# Nanobody variants against an Enterococcus PTS EIIA type-2 domain-containing protein

Target, the Enterococcus PTS EIIA type-2 domain-containing protein: MNDNLIQLFSETEISNREEAYEFISSQLFSQGSAEALLLKHALYEREETGNIQIDEGVILPHIESELVNQSFVAIIQPKARIQYWSSEIANIELLIVILLSPNESEEGKHKIIDFMRKLADEEFVDRLKTIKTI

Starting nanobody, numbered sequentially along its chain: EVQLVESGGGLVQPGGSLTLSCAASGSYDALIPTAWYRQAPGKKRELVAGITPAGRVWYMDSVKGRFTISRDNAKNSVYLQMNSLRAEDTAVYYCAALVGQGLKFMEYWGQGTLVTVSS

Modelled complex:
Amino acid sequence: MNDNLIQLFSETEISNREEAYEFISSQLFSQGSAEALLLKHALYEREETGNIQIDEGVILPHIESELVNQSFVAIIQPKARIQYWSSEIANIELLIVILLSPNESEEGKHKIIDFMRKLADEEFVDRLKTIKTI
Amino acid sequence: EVQLVESGGGLVQPGGSLTLSCAASGSYDALIPTAWYRQAPGKKRELVAGITPAGRVWYMDSVKGRFTISRDNAKNSVYLQMNSLRAEDTAVYYCAALVGQGLKFMEYWGQGTLVTVSS
């Protein structure tokens, strides 16, 4: 059942990168667990390999990890813009997070591929900033 | 497979101008953003400017008002117009793109083009 594959988090109380990655990891693992720490580490490592910003005020943190049992896409609308994320990224109003399982089902793969292709459509990305339901 | 090729670097005097080009070729499902990065000797690589397929742009603070990123979709190219150049703009400039292919987003980088600002 893939009902939870893509989830919306509105009015989220996050104000910096550390809080954002803590929020994301807490959706999968208990705060402070070894798995949560490893997942957060993987998210930080991804930023070392390249750009995650896909539009003004929009970032796409994304990883594939054995820690992820079932793939998970989070659309996060912070309560207030995140003024400082990193030395290169600021003023964030939307996070689109993709956590991929290496063992994702064919049905799940197709849904994620369809979602990812839509990210090239700026009207779709703009809609994600203001939607209230998936 | 995507290939990015930068061009347009060179030696320029302070206050001068250069236009950098980034030409993309190959096959891909989606090209989400293209960005220019630069790396000065002994420094970390830093984002300079980014542009979406429809032309929305963002810049690092130190280049706002001096640099303009733009694109020509017919030529599959992205440009960085650099005006009022300063010594601190000296760096190797790279273009990069985040490309969707299947379940993966892959970051592609060009080989870089050197910009030297010196009297």

All structures and binding outcomes were computed, not measured in experiments.

## Trial 1

The edit put threonine in place of Trp58, a binder CDR2 residue that lay against target Gln53 and Asp55. The variant scored far below the starting design, which remained the parent. No reliable complex was predicted, suggesting that threonine was too small to replace the indole ring's packing.

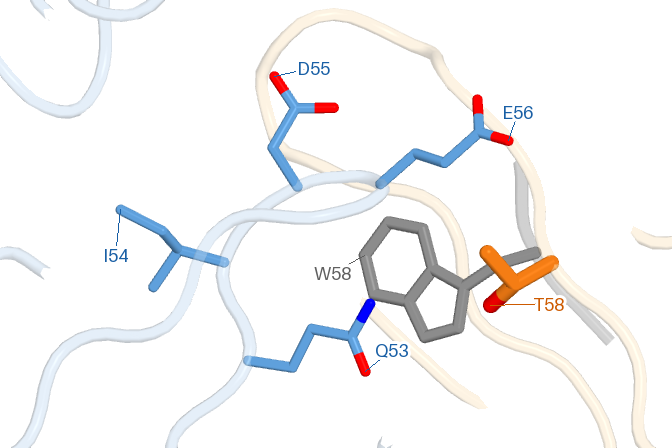
Threonine (orange) in place of Trp58 (gray), overlaid on the parent's pose, with target Gln53, Ile54, Asp55 and Glu56 in blue. Here and below, any dashes link polar atoms that lie close in one sampled model; the text goes by what most predictions agree on, which may be fewer bonds.

## Trial 2

Leucine in place of Trp58 altered the same contact with target Gln53 and Asp55. It was a much poorer predicted binder than the parent. Its binding position was also uncertain, so hydrophobicity alone apparently could not substitute for a broad, flat ring.

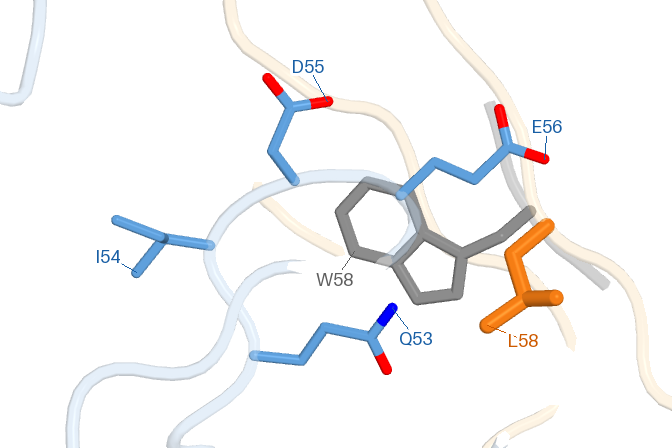
Leucine in place of Trp58, overlaid on the parent's pose, with target Gln53 through Glu56.

## Trial 3

Two CDR2 edits came together: glycine in place of Ala54 and alanine in place of Val57. Ala54 had packed against target Glu122 and made a backbone hydrogen bond to it, while Val57 only grazed target Glu56. The pair was predicted to strengthen binding and became the parent.

Both new residues made minimal contact. Elsewhere, binder Phe105 gained target Ile98, while contacts with target Ala120 and Asn51 were lost. Glycine's flexibility may have let the binder settle differently, but neither edit was tested alone.

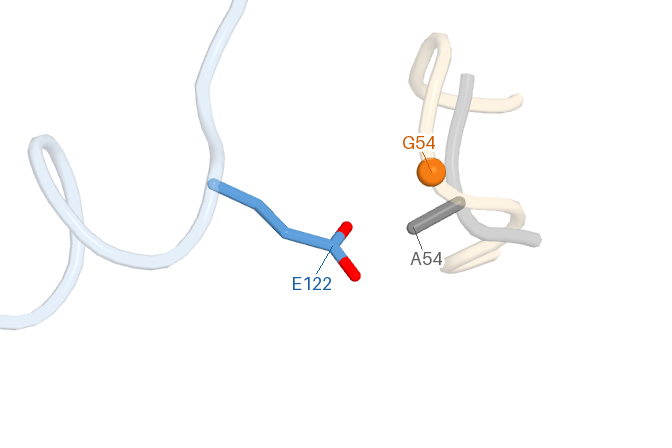
Glycine in place of Ala54, with target Glu122.

## Trial 4

Tyrosine was tried in place of Trp58, which in this parent hydrogen-bonded to target Gln53 and rested on Gln53, Ile54 and Asp55. The variant scored below the parent. Tyrosine covered the same three residues and bonded to the Gln53 backbone, but binder Arg56 exchanged its salt bridge to target Glu122 for a backbone hydrogen bond. The smaller, more polar ring seemed only a partial substitute.

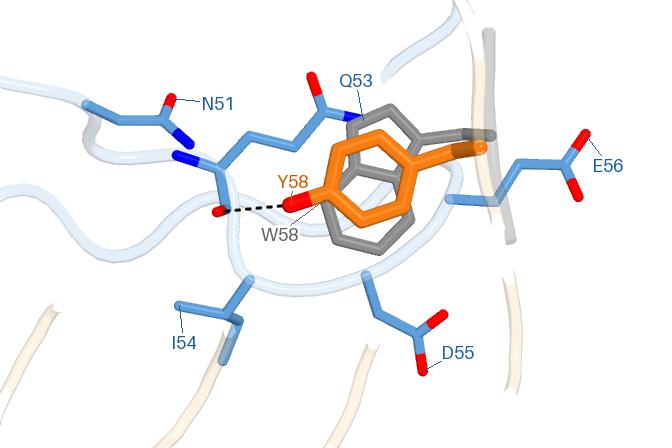
Tyrosine in place of Trp58, with target Asn51 and Gln53 through Glu56.

## Trial 5

Proline went in place of Gly54, which scarcely reached target Glu122. The edit was predicted to weaken binding. Proline added packing against Glu122, but its ring restricts the backbone, which may have cost the loop more than the contact returned.

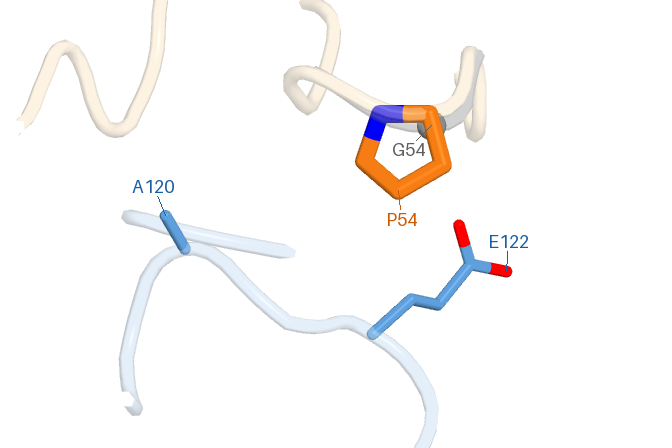
Proline in place of Gly54, with target Ala120 and Glu122.

## Trial 6

This trial put tyrosine in place of Pro53, a CDR2 residue resting on the target's helical Ala120. Predicted binding was essentially unchanged, and the parent was kept. Tyrosine only brushed Ala120, suggesting that close packing from this position was dispensable.

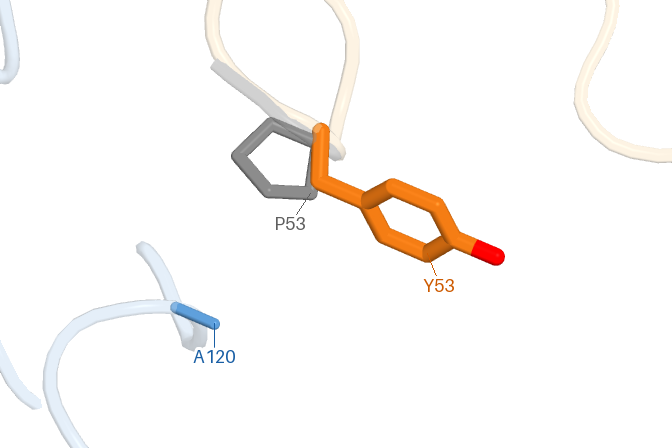
Tyrosine in place of Pro53, with target Ala120.

## Trial 7

Serine in place of Asp29 in CDR1 was combined with leucine in place of Phe105 in CDR3. Asp29 had formed a salt bridge with target Arg117, and Phe105 had sat against target Leu60, His62, Ile98 and Met116. The variant scored about level with the parent and was not carried forward.

Serine lost the salt bridge, while leucine kept all of the ring's partners except Ile98. The bridge appeared nonessential, and leucine probably suited this largely hydrophobic patch.

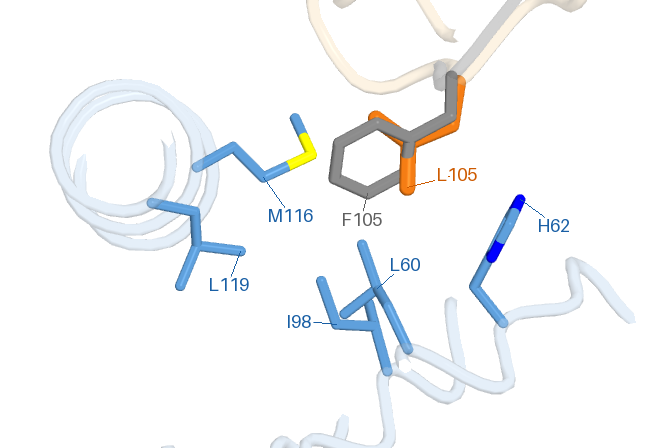
Leucine in place of Phe105, with target Leu60, His62, Ile98, Met116 and Leu119.

## Trial 8

Arginine was tested in place of Lys104, the CDR3 residue salt-bridged to target Glu64. It was a comparable predicted binder, and the parent stayed. Arginine formed the same bridge, so either positive side chain seemed adequate.

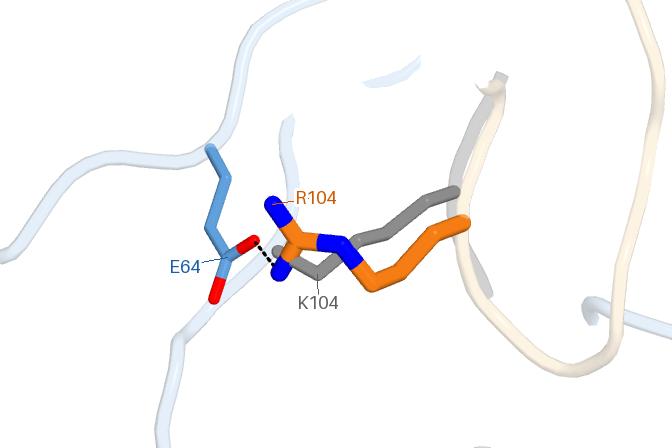
Arginine in place of Lys104, with target Glu64.

## Trial 9

The edit was valine in place of Leu98, a CDR3 residue packed against target His62. The result scored below the parent. Valine lost His62 and only skimmed target Asn51, probably because its shorter side chain lacked leucine's reach.

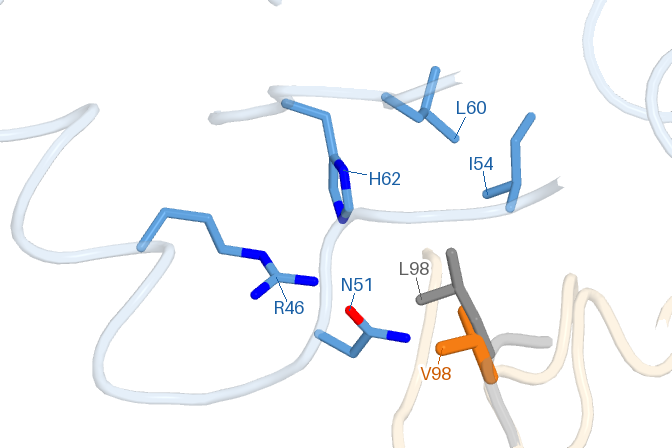
Valine in place of Leu98, with target Arg46, Asn51, Ile54, Leu60 and His62.

## Trial 10

Tyrosine went in place of Arg56 in CDR2. The arginine had formed salt bridges with target Asp55, Glu122 and Asp126 and packed against Glu56 and Glu122, although it lay near the target's positive Lys129. The edit was predicted to weaken binding greatly. The variant could not be placed reliably on the target, plausibly because a neutral ring could not complement the acidic cluster.

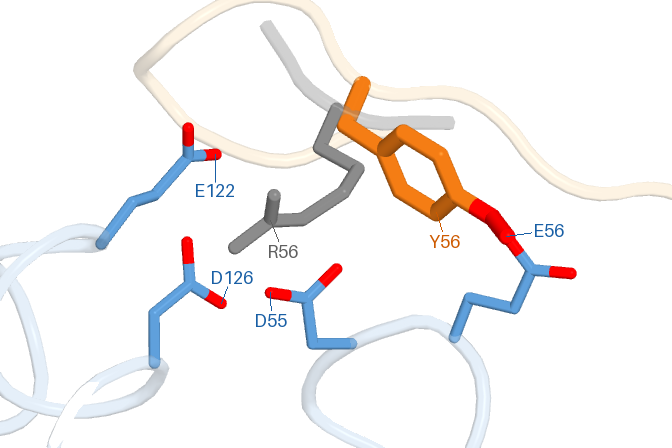
Tyrosine in place of Arg56, overlaid on the parent's pose, with target Asp55, Glu56, Glu122 and Asp126.

## Trial 11

Glutamate in place of Pro53 accompanied isoleucine in place of Phe105. The proline had contacted target Ala120, and the phenylalanine target Leu60, His62, Ile98 and Met116. This variant scored far below the parent.

Glutamate hardly touched Ala120, and isoleucine lost only Ile98. Similar losses were tolerated in trials 6 and 7, so the contacts did not explain the drop. Negative charge near the target's acidic cluster or isoleucine's branching close to the backbone might have been responsible.

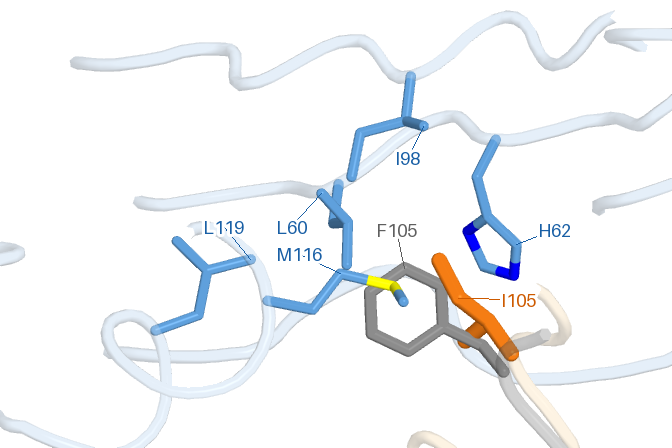
Isoleucine in place of Phe105, with target Leu60, His62, Ile98, Met116 and Leu119.

## Trial 12

Valine was introduced in place of Gly100, a CDR3 residue with no consistent target contact. The variant was a much better predicted binder and became the parent.

Valine packed against target Met116. In CDR1, Asp29 and Ala30 gained packing against target Arg117 and Ile32 regained target Ala120, although binder Leu103 lost target Lys109. The added hydrophobic side chain probably filled unused space and helped seat the binder along this helix.

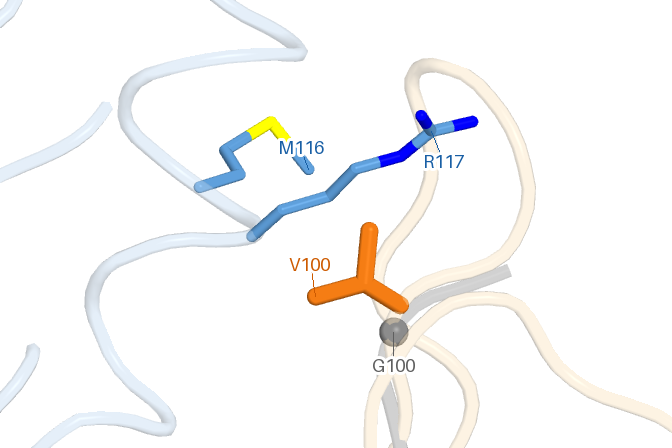
Valine in place of Gly100, with target Met116 and Arg117.

## Trial 13

The edits were asparagine in place of Asp29 and arginine in place of Phe105. Asp29 had packed and salt-bridged with target Arg117, while Phe105 covered target Leu60, His62, Ile98 and Met116. Together the edits were predicted to weaken binding.

Asparagine kept the packing without the bridge, and Arg105 found no stable partner. Since losing the bridge was tolerated in trial 7, placing a charge at the hydrophobic patch was the likelier cause, though the edits were not separated.

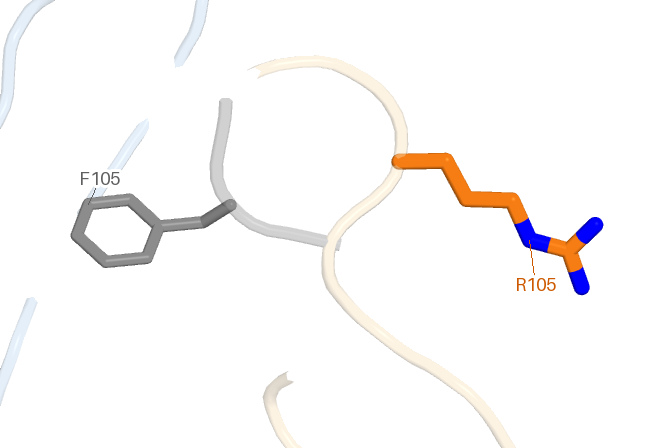
Arginine in place of Phe105, with the parent overlaid on the new pose and no target residue near enough to draw.

## Trial 14

Arginine was put in place of Pro33, a CDR1 residue lying against target Ile54. The variant scored above the parent and replaced it.

Arginine kept the Ile54 contact and added hydrogen bonds to the backbone of target Asn51 and Gln53. Binder framework residue Leu47 shifted its packing from target Glu88 to Asn51. The gain likely came from a long hydrogen-bond donor reaching the target loop's carbonyl groups.

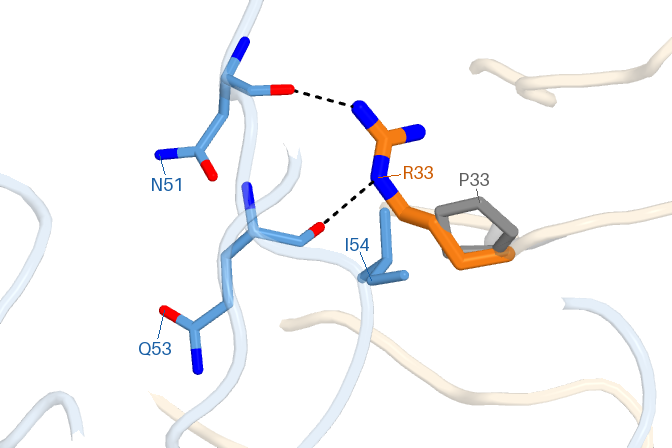
Arginine in place of Pro33, with target Asn51, Gln53 and Ile54.

## Trial 15

Phenylalanine in place of Trp58 was paired with aspartate in place of Glu107. Trp58 had covered target Gln53, Ile54 and Asp55, whereas Glu107 in CDR3 only grazed target Arg46, Thr49 and Gly50. The variant scored about the same as the parent, which was retained.

Phenylalanine preserved the packing, and aspartate formed a salt bridge with Arg46, while CDR2 lost some contacts with target Glu122 and Glu56. Both edits may have been neutral, or the bridge may have offset a cost of the smaller ring.

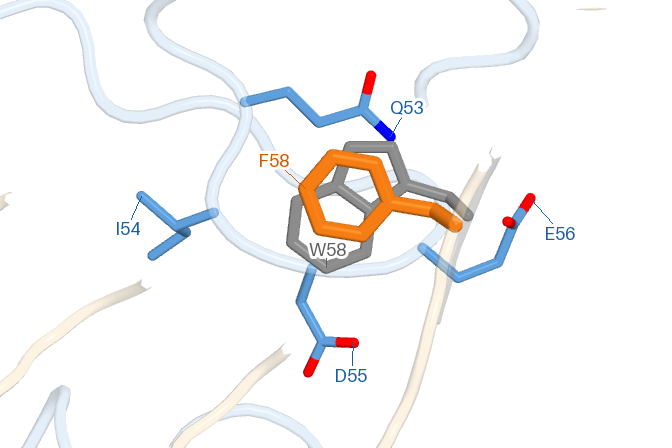
Phenylalanine in place of Trp58, with target Gln53 through Glu56.

## Final design and target preferences

The best design came from trial 14 and scored far above the start, carrying Arg33, Gly54, Ala57 and Val100.

Final sequence: EVQLVESGGGLVQPGGSLTLSCAASGSYDALIRTAWYRQAPGKKRELVAGITPGGRAWYMDSVKGRFTISRDNAKNSVYLQMNSLRAEDTAVYYCAALVVQGLKFMEYWGQGTLVTVSS

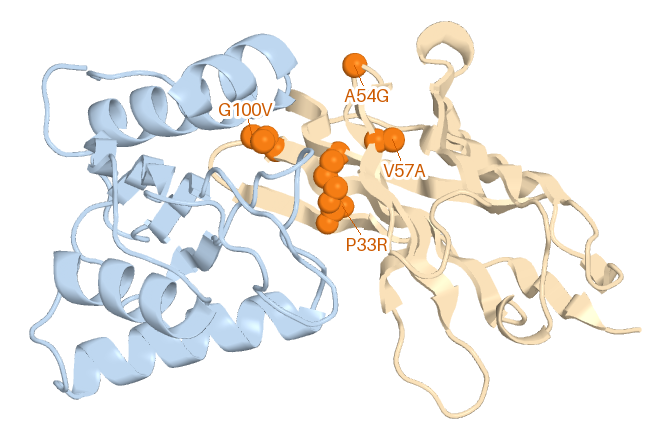
The final complex, with the target pale blue, the binder pale orange and side chains differing from the start as orange spheres.

The predictions favored an aromatic ring at binder position 58, with tryptophan the best supported, over the target's Gln53 to Asp55 loop, and Arg33 bonding to the backbone there. They also favored a positive side chain, Arg56, facing target Asp55, Glu122 and Asp126. In CDR3, they preferred hydrophobic residues: Leu98 against target His62, Val100 against target Met116, and phenylalanine or possibly leucine at 105 on the patch around target Leu60. Binder Gly54 and Ala57 were supported as a pair.

The predictions argued against nonaromatic residues at binder position 58, tyrosine at 56, proline at 54 and shortening Leu98. Arginine at 105 combined with asparagine at 29 was also disfavored, as was isoleucine at 105 combined with glutamate at 53.